Mannitol repressor minibinder: substitutions and predicted binding

The target is the mannitol repressor protein from Pasteurellaceae, shown here as a sequence that may be only one domain of it.

Target sequence: MLQQDQVIEKLSEIATVRGFLAFSTQQISEHIEQLIQRVFRKEDFALKSVVDSLFEHQGPLAELPVRLKLLLGLGVISANTYEDVNAFFQFKLALSDEVEEPTFSSPPVIYFVQQLHCVDLISIPQFSEMKLLNNKDSMQFQMQQIRLEKIIKSSLILGVSEILRSLDVESPI

Starting binder, a 66-residue minibinder: DEEEEEEPSSKPSLAKRFLELLLKKIPERGPKVSPATLREIRRSLKKAFEAWLEELAEKEEEEKKQ

Structure prediction before any mutation:
């Protein structure tokens, strides 16, 4: 499991939205796995063996949606974290059905970012003050898109860091 | 006491006990999570365990018939 500094560095190096989501969801999944191990490691030997089998690939607690509900119900993660993790995985799934490669300034990506609790896009002046430009071939529009891509990607990196921090609890219960 | 002399519990039996412990730890209401959401969580957990236990029982029946 990578340290948070290493995750931020890796995310900065990824140029594509699909690559970003693949790495982000992998990191989130690994942190959730470790969190579950911390929550349930205080069991005796016999019960530990059964608990481990419940979380394995064919067990009743193997699927991420069930794991997230468990963590939310036990109060280990917040509703905001629960919703943000689901949004990441749902968006990754939605993009797997698309042929076109989105950019970080693509409308679907902006919509995804706007629904996240771990990102406050509206509070960023450069985003909030952007004007609708009529000519998509103009240099002004192209420069605005480059700035927007940087804003969106940077916001997502911080958002992923916030999610991973909320999953990195030493004594959850 | 008398519980210490019993044979080890089966995997399905221990799994049911674990589910009961999980459900006891999930409150019926919480300050930041709606009662409807908590009921859905409990229902989803029960469904997952019941489906898994049914699969185990079906596999055991198929093996006995062979």
């Amino acid at each position: 499991m990578l340290q948070q500094d290493q995750v931020i560095e890796k995310l900065s190096e990824i140029a594509t939205v699909r690559g970003f989501l693949a790495f982000s969801t992998q990191q989130i999944s690994e942190h959730i796995e470790q969190l579950i191990q911390r929550v349930f490691r205080k069991e005796d030997f016999a019960l530990k063996s059964v608990v481990d089998s419940l979380f394995e690939h064919q067990g009743p607690l193997a699927e991420l949606p069930v794991r997230l509900k468990l963590l939310l119900g036990l109060g280990v993660i917040s509703a905001n974290t629960y919703e943000d993790v689901n949004a990441f995985f749902q968006f990754k799934l939605a993009l797997s059905d698309e042929v076109e490669e989105p950019t970080f300034s693509s409308p679907p990506v902006i919509y995804f970012v706007q629904q996240l609790h771990c990102v406050d896009l509206i509070s960023i002046p450069q985003f909030s003050e952007m004007k609708l430009l009529n000519n998509k071939d103009s240099m002004q529009f192209q420069m605005q898109q480059i700035r927007l891509e940087k804003i969106i990607k940077s916001s997502l990196i911080l958002g992923v860091s916030e999610i991973l921090r909320s999953l990195d609890v030493e004594s959850p219960i | 006491d008398e519980e210490e002399e019993e044979e080890p519990s089966s995997k399905p039996s221990l799994a049911k006990r674990f589910l009961e412990l999980l459900l006891k730890k999930i409150p019926e209401r919480g300050p930041k999570v709606s009662p409807a959401t908590l009921r859905e969580i409990r229902r989803s957990l029960k469904k997952a365990f019941e489906a898994w236990l049914e699969e185990l029982a079906e596999k055991e029946e198929e093996e006995k018939k062979q």

Every structure here is computed rather than measured, and each change in binding reflects how a structure prediction model scored that variant's interface.

Step 1. The substitutions E40Q + I41Q + K59N, all on the binder's second helix, were predicted to destabilize the complex severely, so the starting design remained the running best. E40 had formed a salt bridge with target K69, and I41 had packed against K69, L72 and G73, while K59 only grazed target Q58. With all three changed, the model no longer settled on a confident placement, so no new contacts can be read. Glutamine is uncharged and polar, so a likely reason is that the pair at 40 and 41 gave up both the charge facing K69 and the greasy surface facing L72. The three changes were not separated.

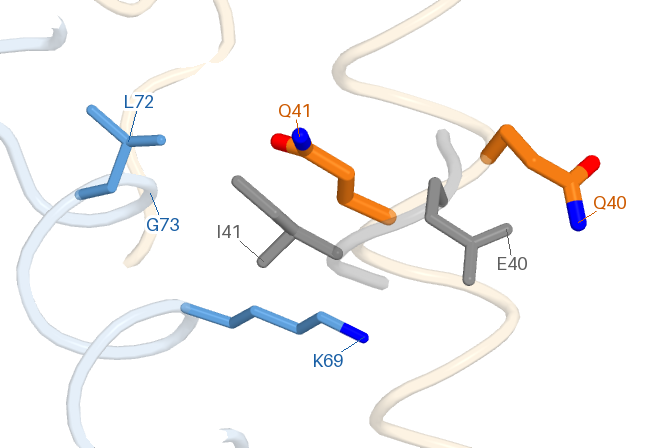
E40Q and I41Q laid onto the earlier design's pose, with the old side chains in gray, the new ones in orange and target residues K69, L72 and G73 in blue. Only one of the repeated predictions is pictured each time, with dashes for its possible hydrogen bonds; the description keeps to bonds found in a majority of the models.

Step 2. The substitution E7A, in the loop ahead of the first helix, was predicted to be tolerated, with computed binding essentially unchanged. The running best kept E7. Neither the glutamate nor the alanine had a steady contact with the target, which probably explains why removing one negative charge here made so little difference.

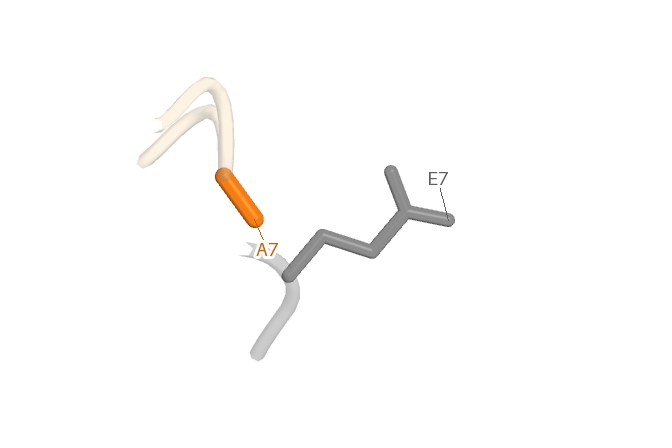
E7A, with the old binder laid onto the new pose; no target residue is close enough to be drawn.

Step 3. L14K + K25Y + L38I changed two residues on the first helix and one on the second, and predicted affinity decreased. The running best was left as it was. L14 had packed on target V50. The lysine that replaced it still reached V50 and added L47, so contact was not lost, but a charged side chain is probably a poorer partner than leucine for those two hydrophobic residues. At position 25 the tyrosine made only the same marginal contact with L74 that the lysine had made, and I38 lost a slight touch on G73. Since the three were tried together, the decrease cannot be assigned to any one of them.

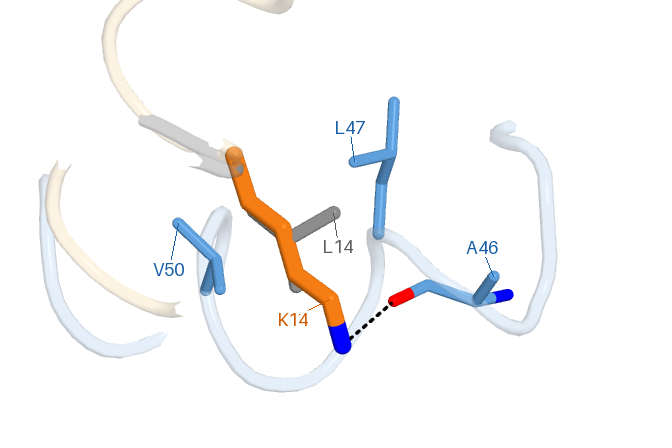
L14K beside target residues A46, L47 and V50.

Step 4. V33F, in the loop between the two helices, was predicted to be highly damaging, and the running best kept valine. V33 had packed on target L72. With phenylalanine there, the model lost confidence in the whole pose, so the new side chain's contacts are unknown. Both residues are hydrophobic, which points to size as the likely problem: the aromatic ring is much larger than valine and may not fit beside L72.

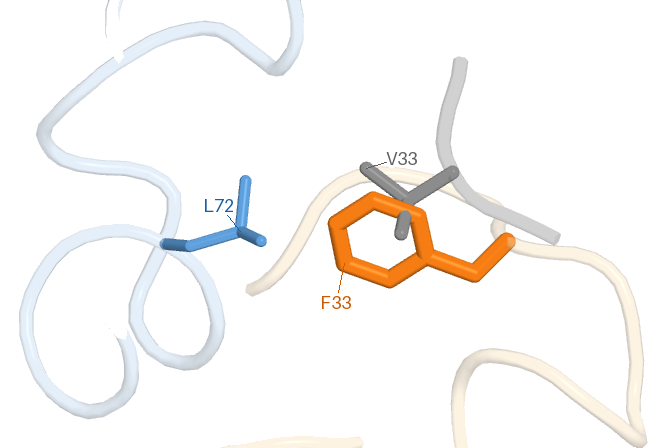
V33F beside target residue L72.

Step 5. With F18L, a first-helix phenylalanine became leucine, and computed binding stayed about where it was. The running best kept F18. The phenylalanine had packed on target F40, V51 and L54; the leucine held on to F40 and L54 but gave up V51. Leucine is smaller but still hydrophobic, which may be enough to cover most of this patch. The aromatic ring, at least, did not appear essential.

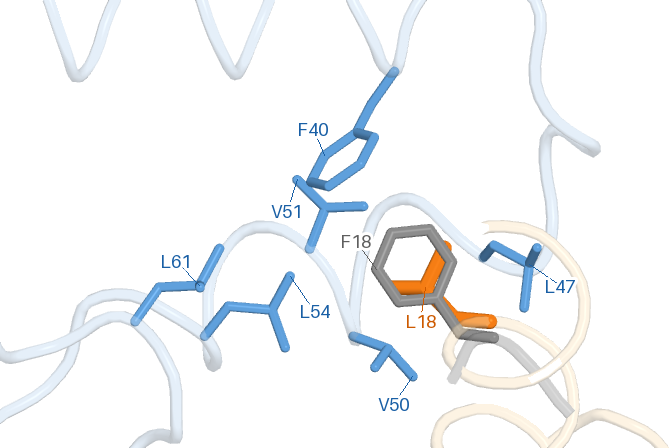
F18L beside target residues F40, L47, V50, V51, L54 and L61.

Step 6. K25A, near the end of the first helix, was predicted to stabilize the complex, a plain gain, and the design carrying A25 became the running best. The listed contacts hardly account for it, because lysine and alanine alike made only a marginal contact with target L74. One possible reason is that alanine removes a long, charged side chain from beside a hydrophobic residue.

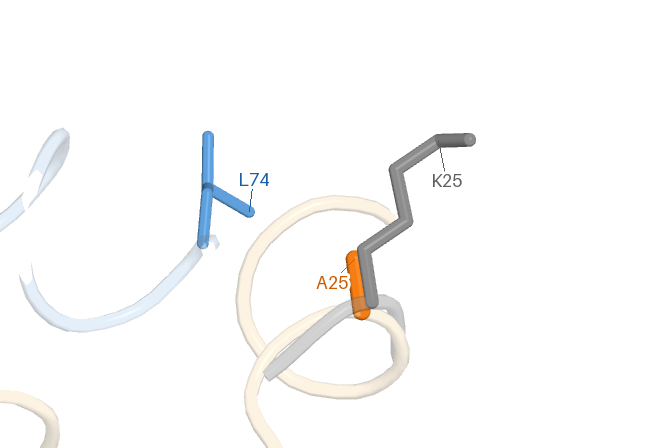
K25A beside target residue L74.

Step 7. K32R + V33T + E40L, two changes in the loop and one on the second helix, were predicted to diminish binding drastically. The running best stayed as it was. In that design all three original residues made only light contacts: K32 with target A79, V33 with L72 and E40 with K69. None of the replacements could be placed confidently. A plausible contributor is E40L, which removes the negative charge facing the positively charged K69, but the three changes were not tested apart, and swapping valine for the more polar threonine beside L72 may also have mattered.

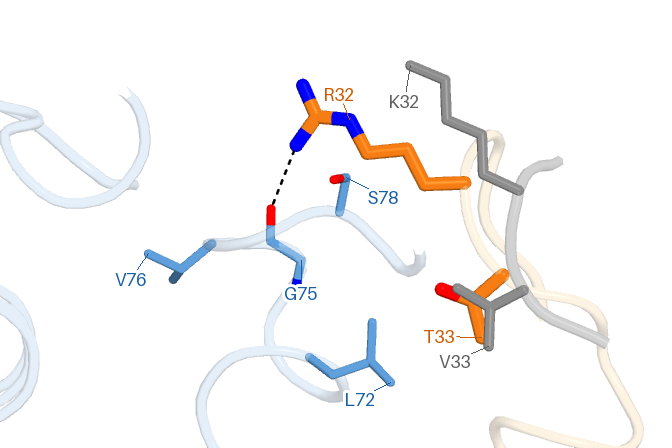
K32R and V33T beside target residues L72, G75, V76 and S78.

Step 8. I26V, in the loop just after the first helix, removed a single carbon from the side chain, and predicted affinity decreased sharply. The running best kept isoleucine. I26 had packed on target G73, whereas the valine variant gave no pose the model was sure of. Both residues are hydrophobic, so the lost length is the likeliest cause, although the size of the drop is more than the one listed contact would suggest.

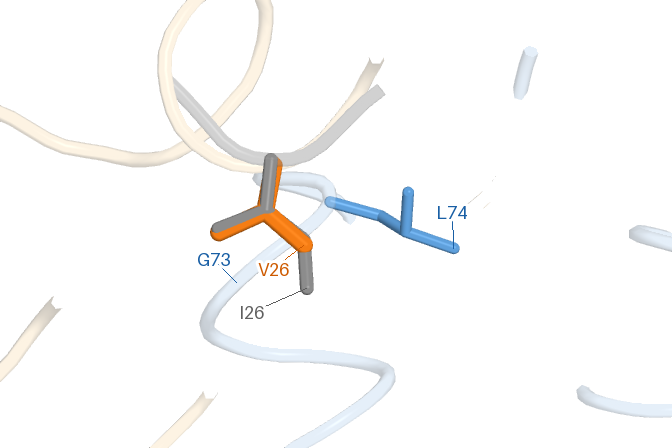
I26V beside target residues G73 and L74.

Step 9. S44T, on the second helix, was predicted to boost binding, again a plain gain, and was carried forward in the running best alongside A25. The serine had both hydrogen-bonded to target K69 and packed against it. The threonine kept the packing, but the hydrogen bond was no longer seen. Threonine carries one more methyl group than serine, and that added hydrophobic surface may more than repay the lost polar contact.

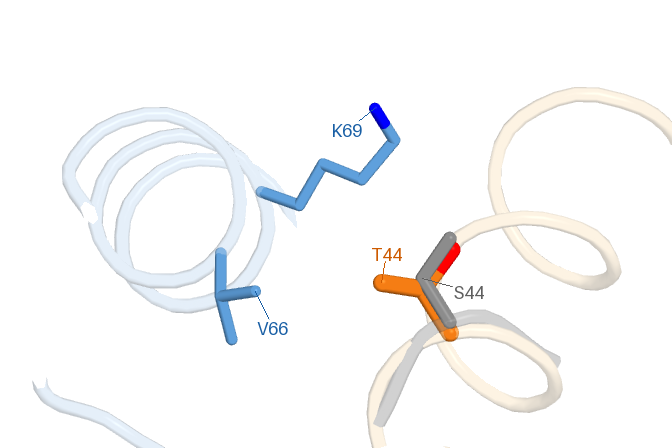
S44T beside target residues V66 and K69.

Step 10. K11S + L14E + L22V, all on the first helix, were predicted to destabilize the complex severely, leaving the running best unchanged. S11 lost the slight contacts that K11 had made with target V50 and S53. E14 only grazed L47 and V50, where L14 had packed firmly on V50. V22 no longer packed on F40 and L70, touching F45, L70 and L74 lightly instead. The binder also shifted in its modelled pose: F18 exchanged V51 for F45 and A46, F49 lost L61, and the binder's R29 gained a salt bridge with target E43. That new charge pair evidently did not compensate. A negative charge set against hydrophobic V50 is one probable cause, but the combination does not isolate it.

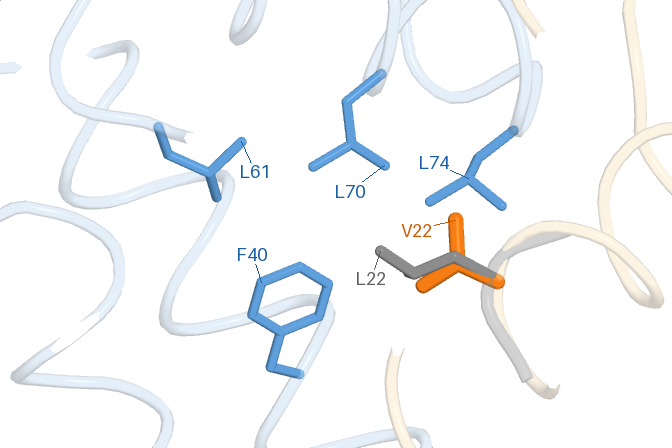
L22V beside target residues F40, L61, L70 and L74.

Step 11. A48Q, on the second helix, was predicted to be damaging, to a plain rather than a drastic degree, and the running best kept alanine. On paper the interface grew. Q48 stayed packed on target P60 and added V66, while elsewhere K11 gained a hydrogen bond to S53, L22 packed on L74 and V33 packed on L72. The contacts therefore don't explain the decrease. A larger, polar side chain between two hydrophobic residues may carry a cost that a contact list does not show.

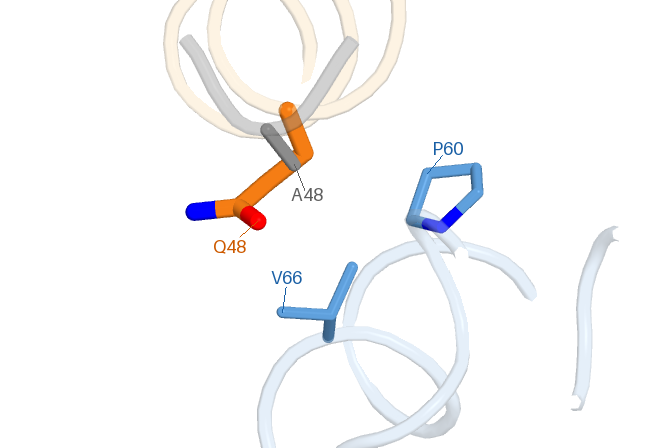
A48Q beside target residues P60 and V66.

Step 12. W52Y, further along the second helix, left computed binding about level, and the running best kept the tryptophan. Both side chains packed on target L54, G59 and P60, and in the variant F18 also reached F55. Tyrosine is smaller than tryptophan but is likewise a flat aromatic, which probably lets it do the same job against the proline.

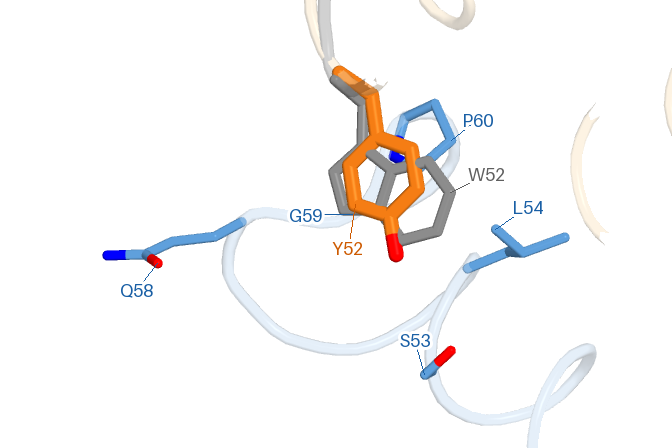
W52Y beside target residues S53, L54, Q58, G59 and P60.

Step 13. I41F, tried alone on the second helix, sent computed binding down by a large margin, and the running best kept isoleucine. I41 had packed on target K69, L72 and G73, and the phenylalanine variant gave no confident pose. Step 1 had put a polar residue at this position as part of a failed trio; here the replacement was hydrophobic and still failed. Greasiness alone seems not to be enough, and the ring is probably too bulky for the space.

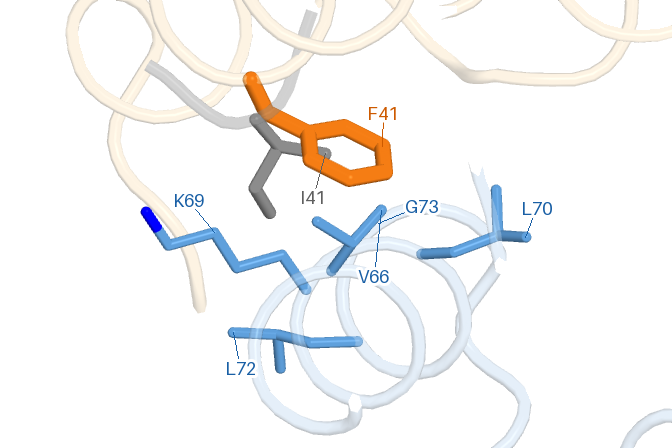
I41F beside target residues V66, K69, L70, L72 and G73.

Step 14. F18Q + G30T + W52Y, spread over the first helix, the loop and the second helix, were predicted to be advantageous together, a plain gain, and all three entered the running best. F18 had packed on target F40, V51 and L54. The glutamine gave up F40 and V51, kept L54, added L47, and formed side-chain hydrogen bonds to the backbone of F45 and L47. Nearby, R17 now packed on L47, and L21 on both F45 and L47. Y52 held G59 and P60 but not L54, and position 30 had no steady contact before or after. Glutamine's ability to hydrogen-bond offers a reasonable explanation. W52Y had been neutral alone, but G30T and F18Q were never tested singly, so the credit stays shared.

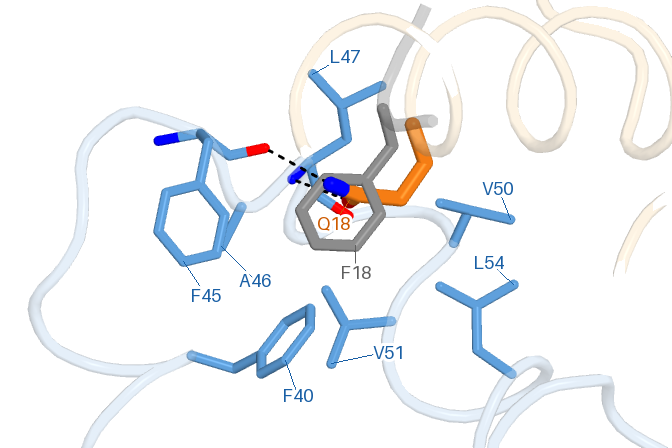
F18Q beside target residues F40, F45, A46, L47, V50, V51 and L54.

Step 15. K11R, at the start of the first helix, was predicted to be severely damaging even though it kept the positive charge. The running best retained lysine. K11 had packed on target S53, which the arginine only brushed. R17 lost L47, and Q18 lost both of its hydrogen bonds to the backbone of F45 and L47. New packing by L19 on L54 and P60, and by I26 on L74, did not make up for this. Since the charge was unchanged, arginine's larger head group is the likelier source of the trouble.

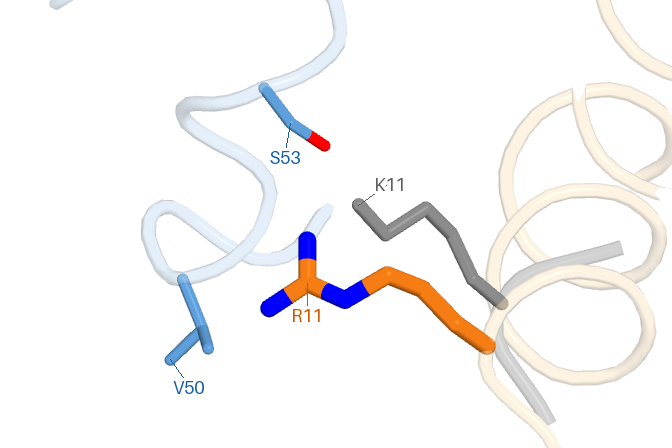
K11R beside target residues V50 and S53.

Step 16. E6Q + Q18F + V33L, two loop changes and a return to phenylalanine at position 18, were predicted to be tolerated, with no real change in binding. The running best kept E6, Q18 and V33. F18 packed once more on target F40, V51 and L54, but the glutamine's hydrogen bonds disappeared, along with the packing of R17 and L21 on F45 and L47. In partial exchange, I26 packed on L74, and R29 both packed on L74 and hydrogen-bonded to its backbone. L33 stayed on L72, and position 6 had no steady contact either way. These gains and losses may simply have cancelled, so the trio does not show which residue is better at 18.

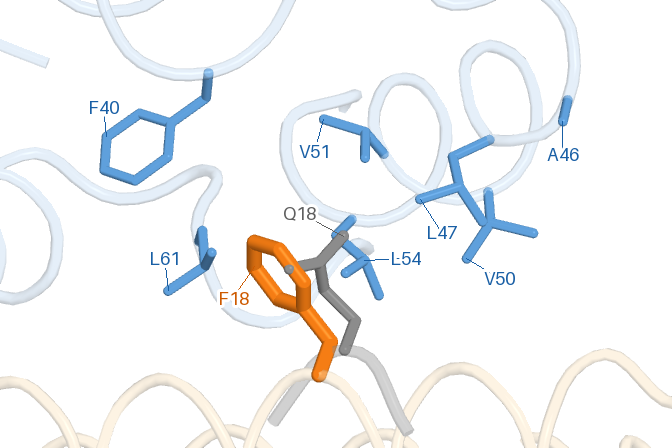
Q18F beside target residues F40, A46, L47, V50, V51, L54 and L61.

Step 17. A15T, a single change on the first helix, was predicted to diminish binding greatly, and alanine stayed in the running best. A15 made only a marginal contact with target V50, yet with threonine the model had no confidence in the pose. Threonine is larger and more polar than alanine, and this part of the helix probably lies too close to the target to accept it.

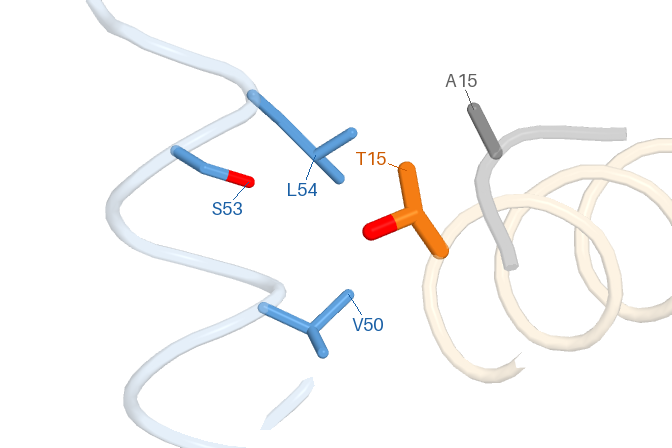
A15T beside target residues V50, S53 and L54.

Step 18. K11R + A15T + A48K, two changes on the first helix and one on the second, caused a large predicted loss of affinity, and the running best was not replaced. K11 had packed on target S53, A15 had lightly touched V50, and A48 had packed on P60 and V66; no confident pose remained to show what their replacements did. K11R and A15T had each been highly damaging alone, which is enough to account for the result. A48K therefore cannot be judged from this trio, though a charge beside P60 and V66 looks unpromising.

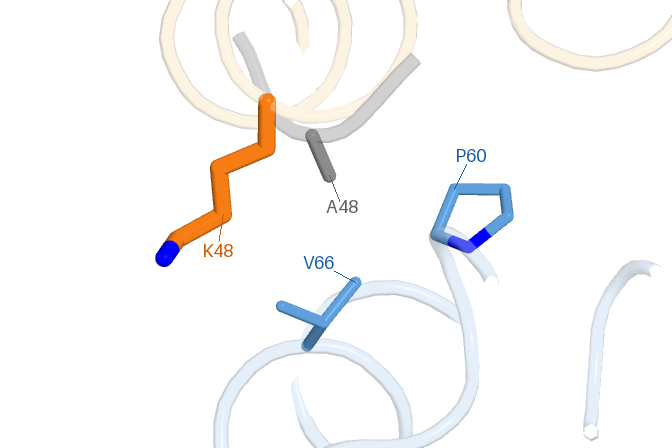
A48K laid onto the earlier design's pose, beside target residues P60 and V66.

The overall best is the design from step 14, which carries F18Q, K25A, G30T, S44T and W52Y. Its predicted affinity is far higher than that of the starting binder, and its modelled interface is confident.

Final binder: DEEEEEEPSSKPSLAKRQLELLLKAIPERTPKVSPATLREIRRTLKKAFEAYLEELAEKEEEEKKQ

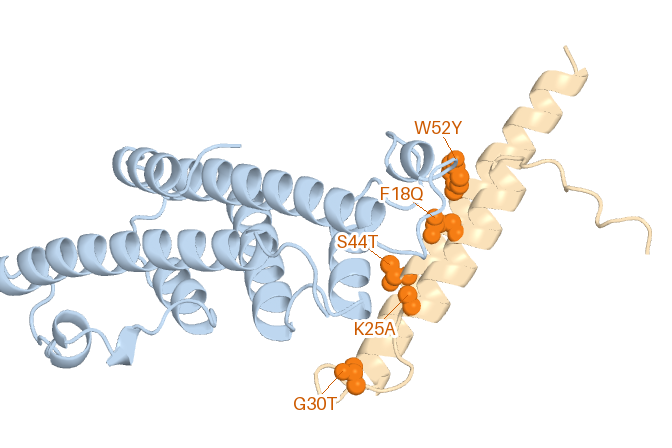
The whole final complex, with the target in pale blue, the binder in pale orange and the side chains that differ from the start as orange spheres.

What this target wants from a binder, as far as the predictions show, is a close-fitting hydrophobic surface with a few well-placed polar groups. On the first helix, they favor lysine at 11, beside target S53, and a small alanine at 15; arginine and threonine there were each damaging alone. Leucines at 14 and 22 suit V50 and the F40 and F45 area. Charged replacements at 14 and a shorter one at 22 appeared only in losing combinations, so that lesson is less certain. Position 18 is flexible: phenylalanine, leucine and glutamine all appeared in competitive designs. Alanine is favored at 25.

Around target K69, L72 and G73, fit appears to matter most. Isoleucine is favored at both 26 and 41, where valine and phenylalanine respectively were very costly. Valine suits 33; phenylalanine failed there, while leucine was tolerated within a trio. Keeping glutamate at 40, opposite K69, looks prudent, though its replacements were only tested alongside other changes. Threonine at 44 is preferred to serine. Near P60, the predictions favor a small alanine at 48 and a flat aromatic at 52, either tryptophan or tyrosine.

The changes to avoid are added bulk at tight positions, charges set against V50, and even slight trimming of I26. Extra contacts are not a reliable guide by themselves, since A48Q gained several and was still predicted to bind less well.